Interviewer: The target is the SCP2 domain-containing protein from Wenzhouxiangella marina.

Target sequence: MPSHFHPDKIRDINATVRYVITGQGVWNITVSGGRVIVDQSDRPADATITMSAEDFMGLQSGTLNPMTAFMAGRVAIQGDLDTVLRFQSVFGQ

Starting minibinder: SEAHRVKELLREFIERLKREGKTAEEVLRALERELERLIEEYERRGDERSKRVVRGLRKALFIVRAVEGARSPDDVFPVLMVLV

Backbone model:
Amino acid sequence: MPSHFHPDKIRDINATVRYVITGQGVWNITVSGGRVIVDQSDRPADATITMSAEDFMGLQSGTLNPMTAFMAGRVAIQGDLDTVLRFQSVFGQ
Amino acid sequence: SEAHRVKELLREFIERLKREGKTAEEVLRALERELERLIEEYERRGDERSKRVVRGLRKALFIVRAVEGARSPDDVFPVLMVLV
């Protein structure tokens, strides 16, 4: 079994990841208390993930592999990498 | 794969509601109902491909129920696409 969605573990996360999709917008996604809060305010985040709109669409359609994009420098991660990994561990595939 | 299938279904559904002028809250409620319907449909099929789709649909449903702070349909789409 590859990765699984782990909803019971979402309550252990208290962090904000900022998604910068160049050409489309900027969104903060906060996971806290088992809730997912979206906003676009200019505020601190624990980590920031930056990518082009084209690469974002490729990732969501499956035509771009996430590891390939990261290794090629097409997805930039700044800040707390552990927070990004925690998001992945709960929400993975 | 199942993630791609679920994301395509969500994308098409959200775009339709956006064209109809729905608010973010209306989109989230409609998504919740549609996801529940799709889960029931795919569970009845019972094959392995359908079971994988159901896992993705259940993840999407959880996120849709948990999301707060969306101000427009444009806020709903990114959350689902990056987390699902």

Every structure and effect here comes from computer prediction, with nothing measured in a lab.

The first trial is H4Q, in the binder's first helix, where histidine rests against target S61. What happens?

Designer: The edit is predicted to be tolerated, without a gain, so the starting design remains the incumbent. Glutamine only grazes target S61 and G62, suggesting that the ring adds little.

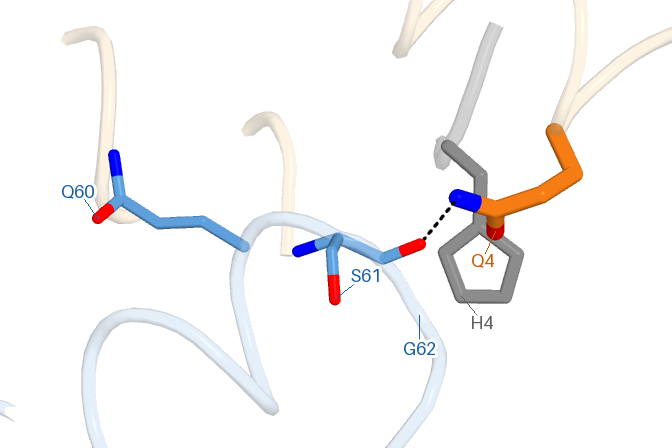
H4Q beside target Q60, S61 and G62, with the old side chain gray, the new one orange and target residues blue. The close-ups each come from a single predicted structure, whose polar contacts are dashed; the text counts only contacts that most of the models share.

Interviewer: What about F77H, in helix 4? The phenylalanine just brushes target F56.

Designer: It is expected to hurt badly, and is dropped. The binder can no longer be placed reliably on the target. So faint a contact hardly explains that; perhaps a polar ring unsettles a spot that needs hydrophobic packing.

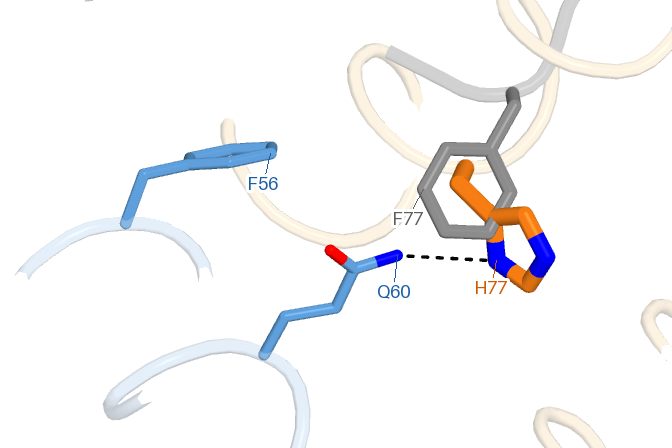
F77H with target F56 and Q60.

Interviewer: Next is R55P+A66R, both in helix 3. R55 has no lasting target contact, while A66 touches target V36 and shares a backbone hydrogen bond with it.

Designer: The modelled interaction gets stronger, and this becomes the incumbent. P55 makes no lasting contact either, and R66 keeps only the backbone bond. The contacts don't explain the gain, and neither edit can take sole credit.

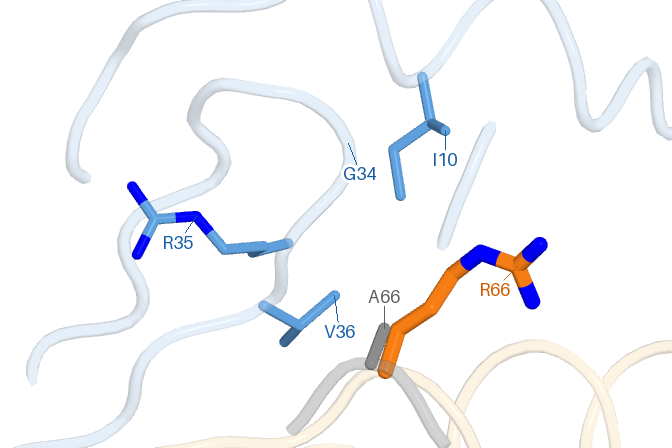
A66R with target I10, G34, R35 and V36.

Interviewer: And K59Y+L83Y? K59, in helix 3, lies against target F5 and F91 and hydrogen-bonds to the backbone of V90 and G92. L83, ending helix 4, skims target Q60.

Designer: The pair is predicted to bind far worse and is discarded. Y59 still meets F5 and F91 but loses the hydrogen bonds, while Y83 reaches target F87 and F91. Binder R66 and V67 also lose hold of target V36. The bulky rings may shift the binder, though their effects can't be separated here.

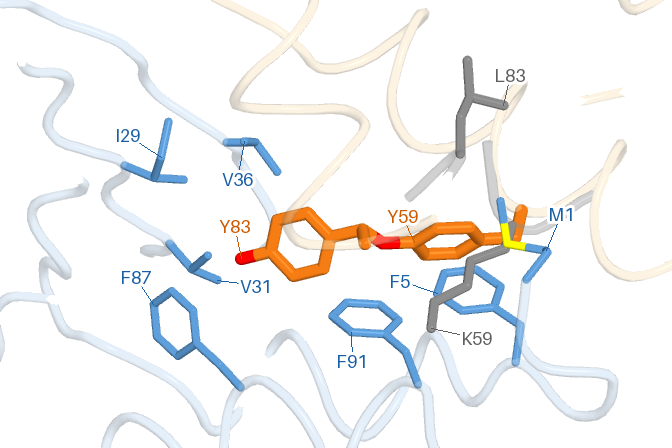
K59Y+L83Y with target residues including F5, V36, F87 and F91.

Interviewer: How does H4Q fare on this incumbent, where histidine touches target S61 and G62 and hydrogen-bonds to the S61 backbone?

Designer: Predicted binding is essentially unchanged, so histidine stays. Glutamine gives up the packing but keeps the hydrogen bond, which its amide is well suited to make.

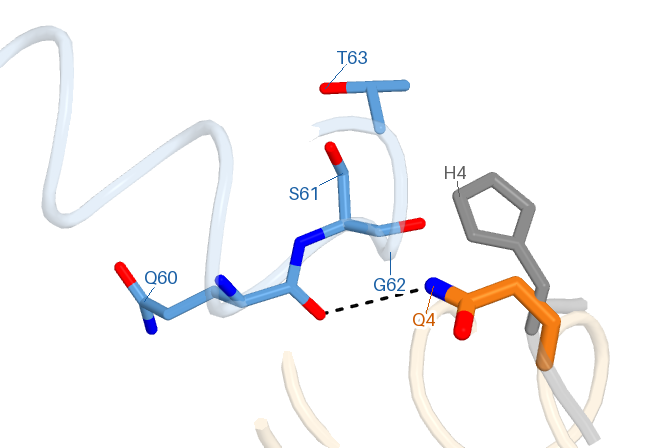
H4Q with target Q60, S61, G62 and T63.

Interviewer: Then R66Q. The arginine's contact is that backbone bond with target V36.

Designer: This is expected to hurt, and arginine is retained. Glutamine preserves the bond and even adds packing against V36, so the contacts don't account for the loss. Arginine's charge or length may matter in a less direct way.

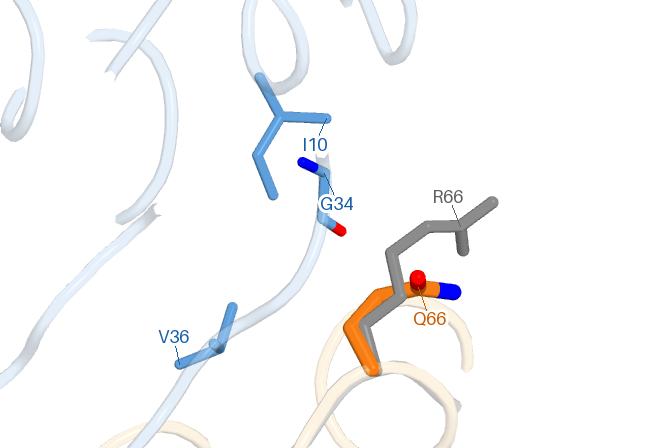
R66Q with target I10, G34 and V36.

Interviewer: What does F62I do? This helix 3 ring covers target F5, P7 and I10.

Designer: It is predicted to be tolerated, with no advantage, and the incumbent stands. Isoleucine reaches only F5, and binder K59 loses target F91. However, binder R66 now touches I10, which may partly make up for the smaller side chain.

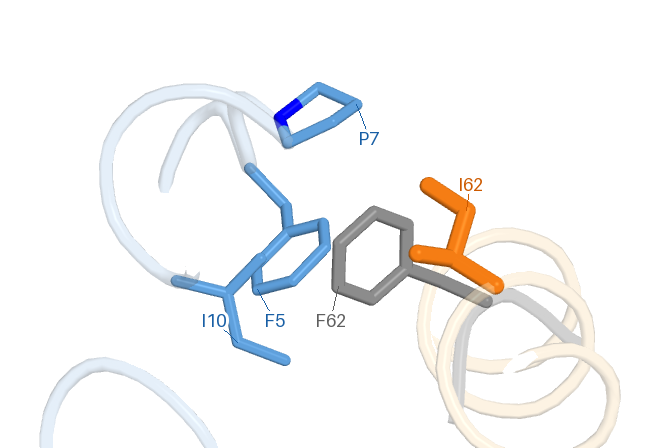
F62I with target F5, P7 and I10.

Interviewer: Now R11V, in helix 1. The arginine lies along target Q60 and S61 and hydrogen-bonds to the Q60 backbone.

Designer: The modelled interaction gets weaker, so R11 stays. Valine has no lasting contact with the target. It is probably too short to span the gap, and its side chain cannot donate a hydrogen bond.

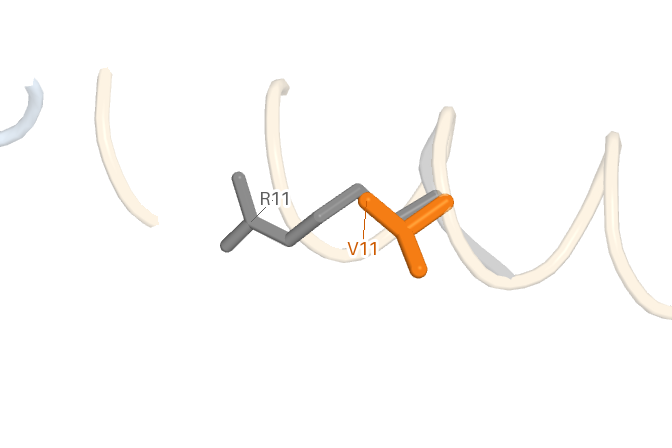
R11V, with the old binder laid onto the new pose and no target residue near enough to draw.

Interviewer: What about E68S+L83Y? E68, in the loop after helix 3, forms a salt bridge with target R35 and backbone bonds with V36 and V38. L83 lightly touches target Q60.

Designer: The combination is predicted to be severely damaging and is set aside. Serine keeps the backbone bonds but loses R35 entirely. Y83 finds no stable partner, and binder K59 loses its bond to target V90. Either edit could be responsible, although both trials containing L83Y fare very poorly.

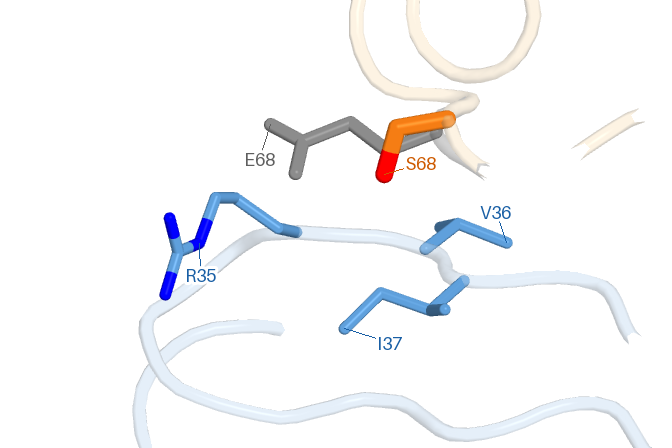
E68S with target R35, V36 and I37.

Interviewer: Next, K59F alone, replacing the lysine that touches target F5 and F91 and bonds to the V90 and G92 backbone.

Designer: It is predicted to bind much worse, with no trustworthy placement on the target, so lysine remains. Lysine offers a flexible hydrocarbon stem for the aromatic rings and an amine for backbone carbonyls. Neither phenylalanine nor the earlier tyrosine reproduces that combination, which may explain both results.

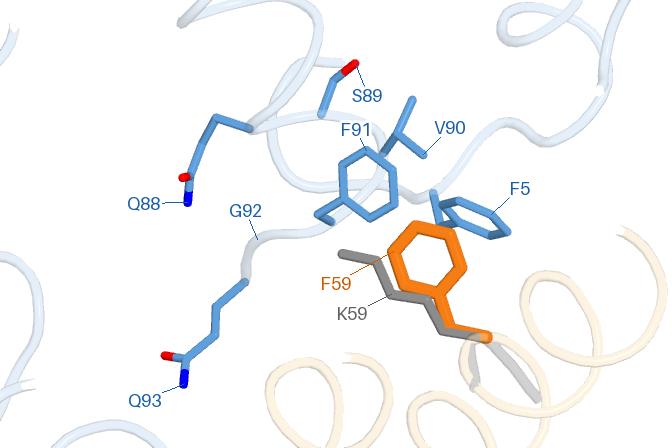
K59F laid onto the earlier design's pose, with target residues including F5, V90, F91 and G92.

Interviewer: And A30E? That alanine, in helix 2, has no persistent contact with the target.

Designer: The edit is expected to help, giving a new incumbent. Glutamate makes no lasting contact either. Elsewhere, binder K7 gains target Q60 and binder V79 gains target I29, while the K59 bond to target V90 and the D75 contact with target V38 disappear. The effect is presumably indirect, perhaps a small adjustment of the helices.

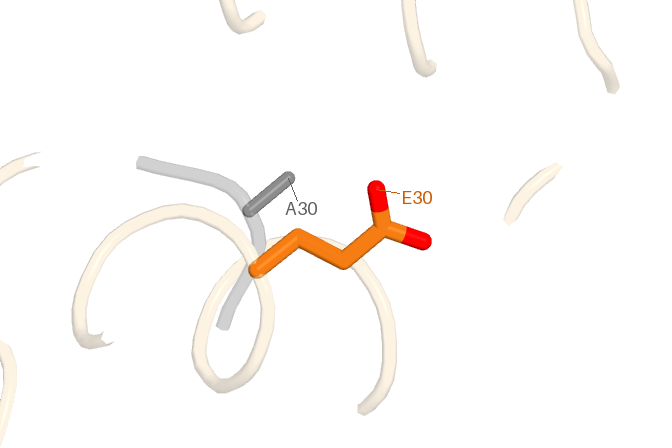
A30E, with no target residue near enough to draw.

Interviewer: How about E68H? The glutamate has its salt bridge to target R35 and backbone bonds to V36 and V38.

Designer: The modelled interaction holds about level, and E68 stays. Histidine loses the salt bridge but still lies against R35 and keeps the backbone bonds, while binder D75 regains target V38. The charge pair therefore seems dispensable. Contact with R35, which serine lacked, may matter more, but that trial also carried L83Y.

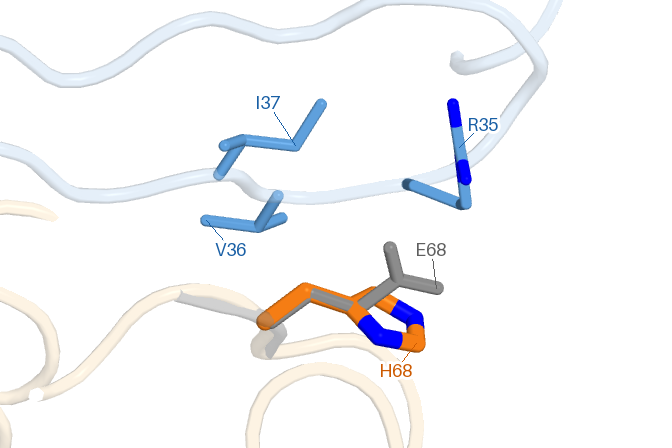
E68H with target R35, V36 and I37.

Interviewer: Then I63V, in helix 3, where isoleucine meets target F91.

Designer: It is predicted to be tolerated but no better, and isn't carried forward. Valine still reaches F91, so a slightly smaller branched hydrophobic residue appears sufficient.

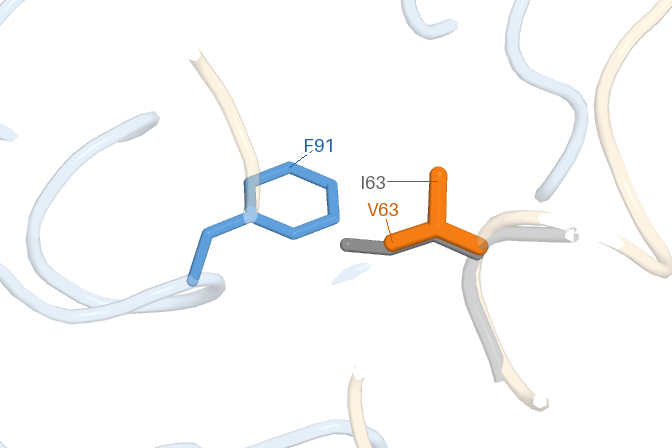
I63V with target F91.

Interviewer: What of H4L+F77I? H4 now bonds to the backbone of target L59 and touches S61 and G62. F77 rests against target Q60.

Designer: Predicted binding hardly moves, leaving the incumbent in place. L4 touches only G62, I77 has no lasting target contact, and binder K7 loses Q60. Since isoleucine is accepted where histidine was not, position 77 may need hydrophobic character more than a target contact, though the backgrounds differ.

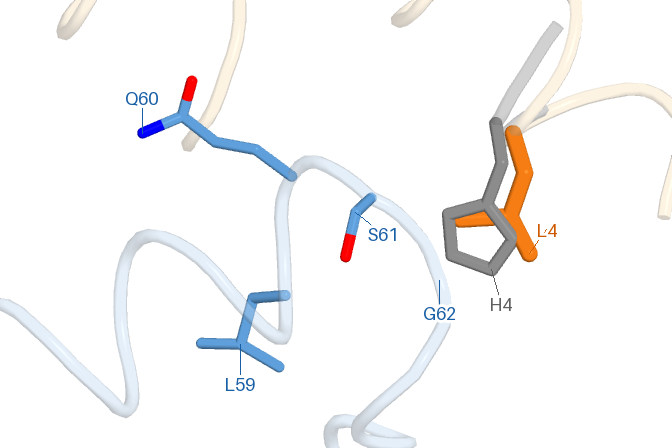
H4L with target L59, Q60, S61 and G62.

Interviewer: And H4L by itself, replacing the histidine that contacts target L59, S61 and G62?

Designer: It is expected to make no real difference, so H4 stays. Leucine again touches only G62. With glutamine also accepted, neither the ring nor the hydrogen bond looks essential.

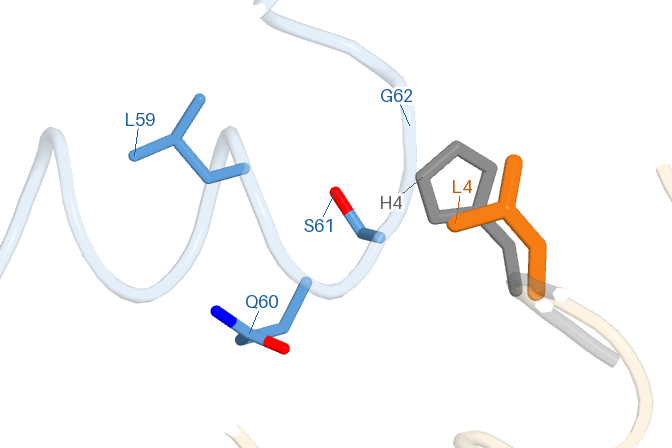
H4L alone with target L59, Q60, S61 and G62.

Interviewer: Next is P78F, in helix 4. The proline sits against target W27.

Designer: This is predicted to be advantageous and becomes the incumbent. Phenylalanine keeps W27 and extends to target Y19, I21, I29 and F56. Binder D75 also gains target V38, and binder V82 gains target I29. The ring probably fills a hydrophobic pocket that proline only borders, and removing proline may also steady the helix.

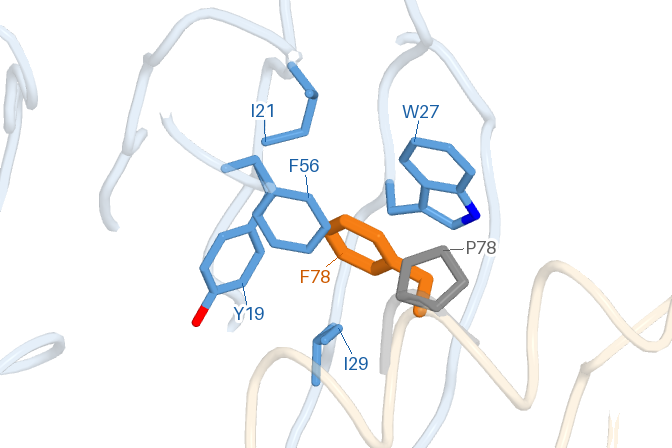
P78F with target Y19, I21, W27, I29 and F56.

Interviewer: What about R66Y+M81L? R66 has its backbone bond to target V36, and M81, in helix 4, touches target Q60.

Designer: The pair is predicted to bind worse and is dropped. Y66 keeps the bond, and L81 meets target F56 as well as Q60, but binder I63 loses target F91 and binder D75 loses target V38. The result fits the earlier cost of replacing R66, though M81L could contribute.

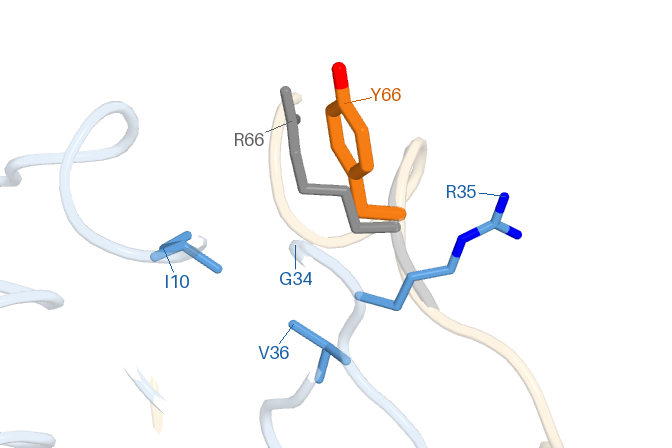
R66Y with target I10, G34, R35 and V36.

Interviewer: Which design comes out best overall?

Designer: The one carrying A30E+R55P+A66R+P78F. It is predicted to bind far better than the start, with a confidently modelled interface.

Its sequence is: SEAHRVKELLREFIERLKREGKTAEEVLRELERELERLIEEYERRGDERSKRVVPGLRKALFIVRRVEGARSPDDVFFVLMVLV

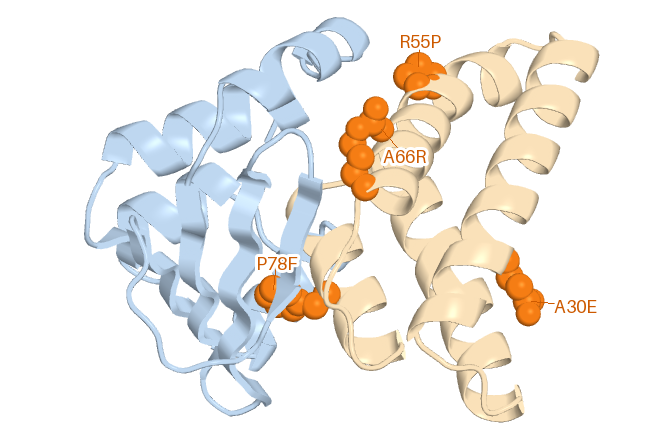
The final complex, with the target pale blue, the binder pale orange and side chains that differ from the start as orange spheres.

Interviewer: What does this target want from a binder?

Designer: The predictions favor hydrophobic coverage of the target's Y19, I21, W27, I29 and F56, with a large ring at binder position 78, supported by V79 and V82. Binder F62, I63 and L83 cover the patch around target F5 and F91, and somewhat smaller hydrophobic residues suffice at 62 and 63.

They also favor backbone pairing of binder positions 66 and 68 with the target strand at V36 and V38. Arginine is preferred at 66, while 68 accepts glutamate or histidine against target R35. Long hydrogen-bond donors suit binder positions 59 and 11, where lysine and arginine can reach the target backbone. Position 4 is permissive, and E30 and P55 accompany predicted gains without lasting target contacts.

The predictions argue against aromatic rings at binder position 59, histidine at 77, valine at 11 and glutamine at 66. Tyrosine at 83 or 66 is also suspect, although each appears only alongside another edit.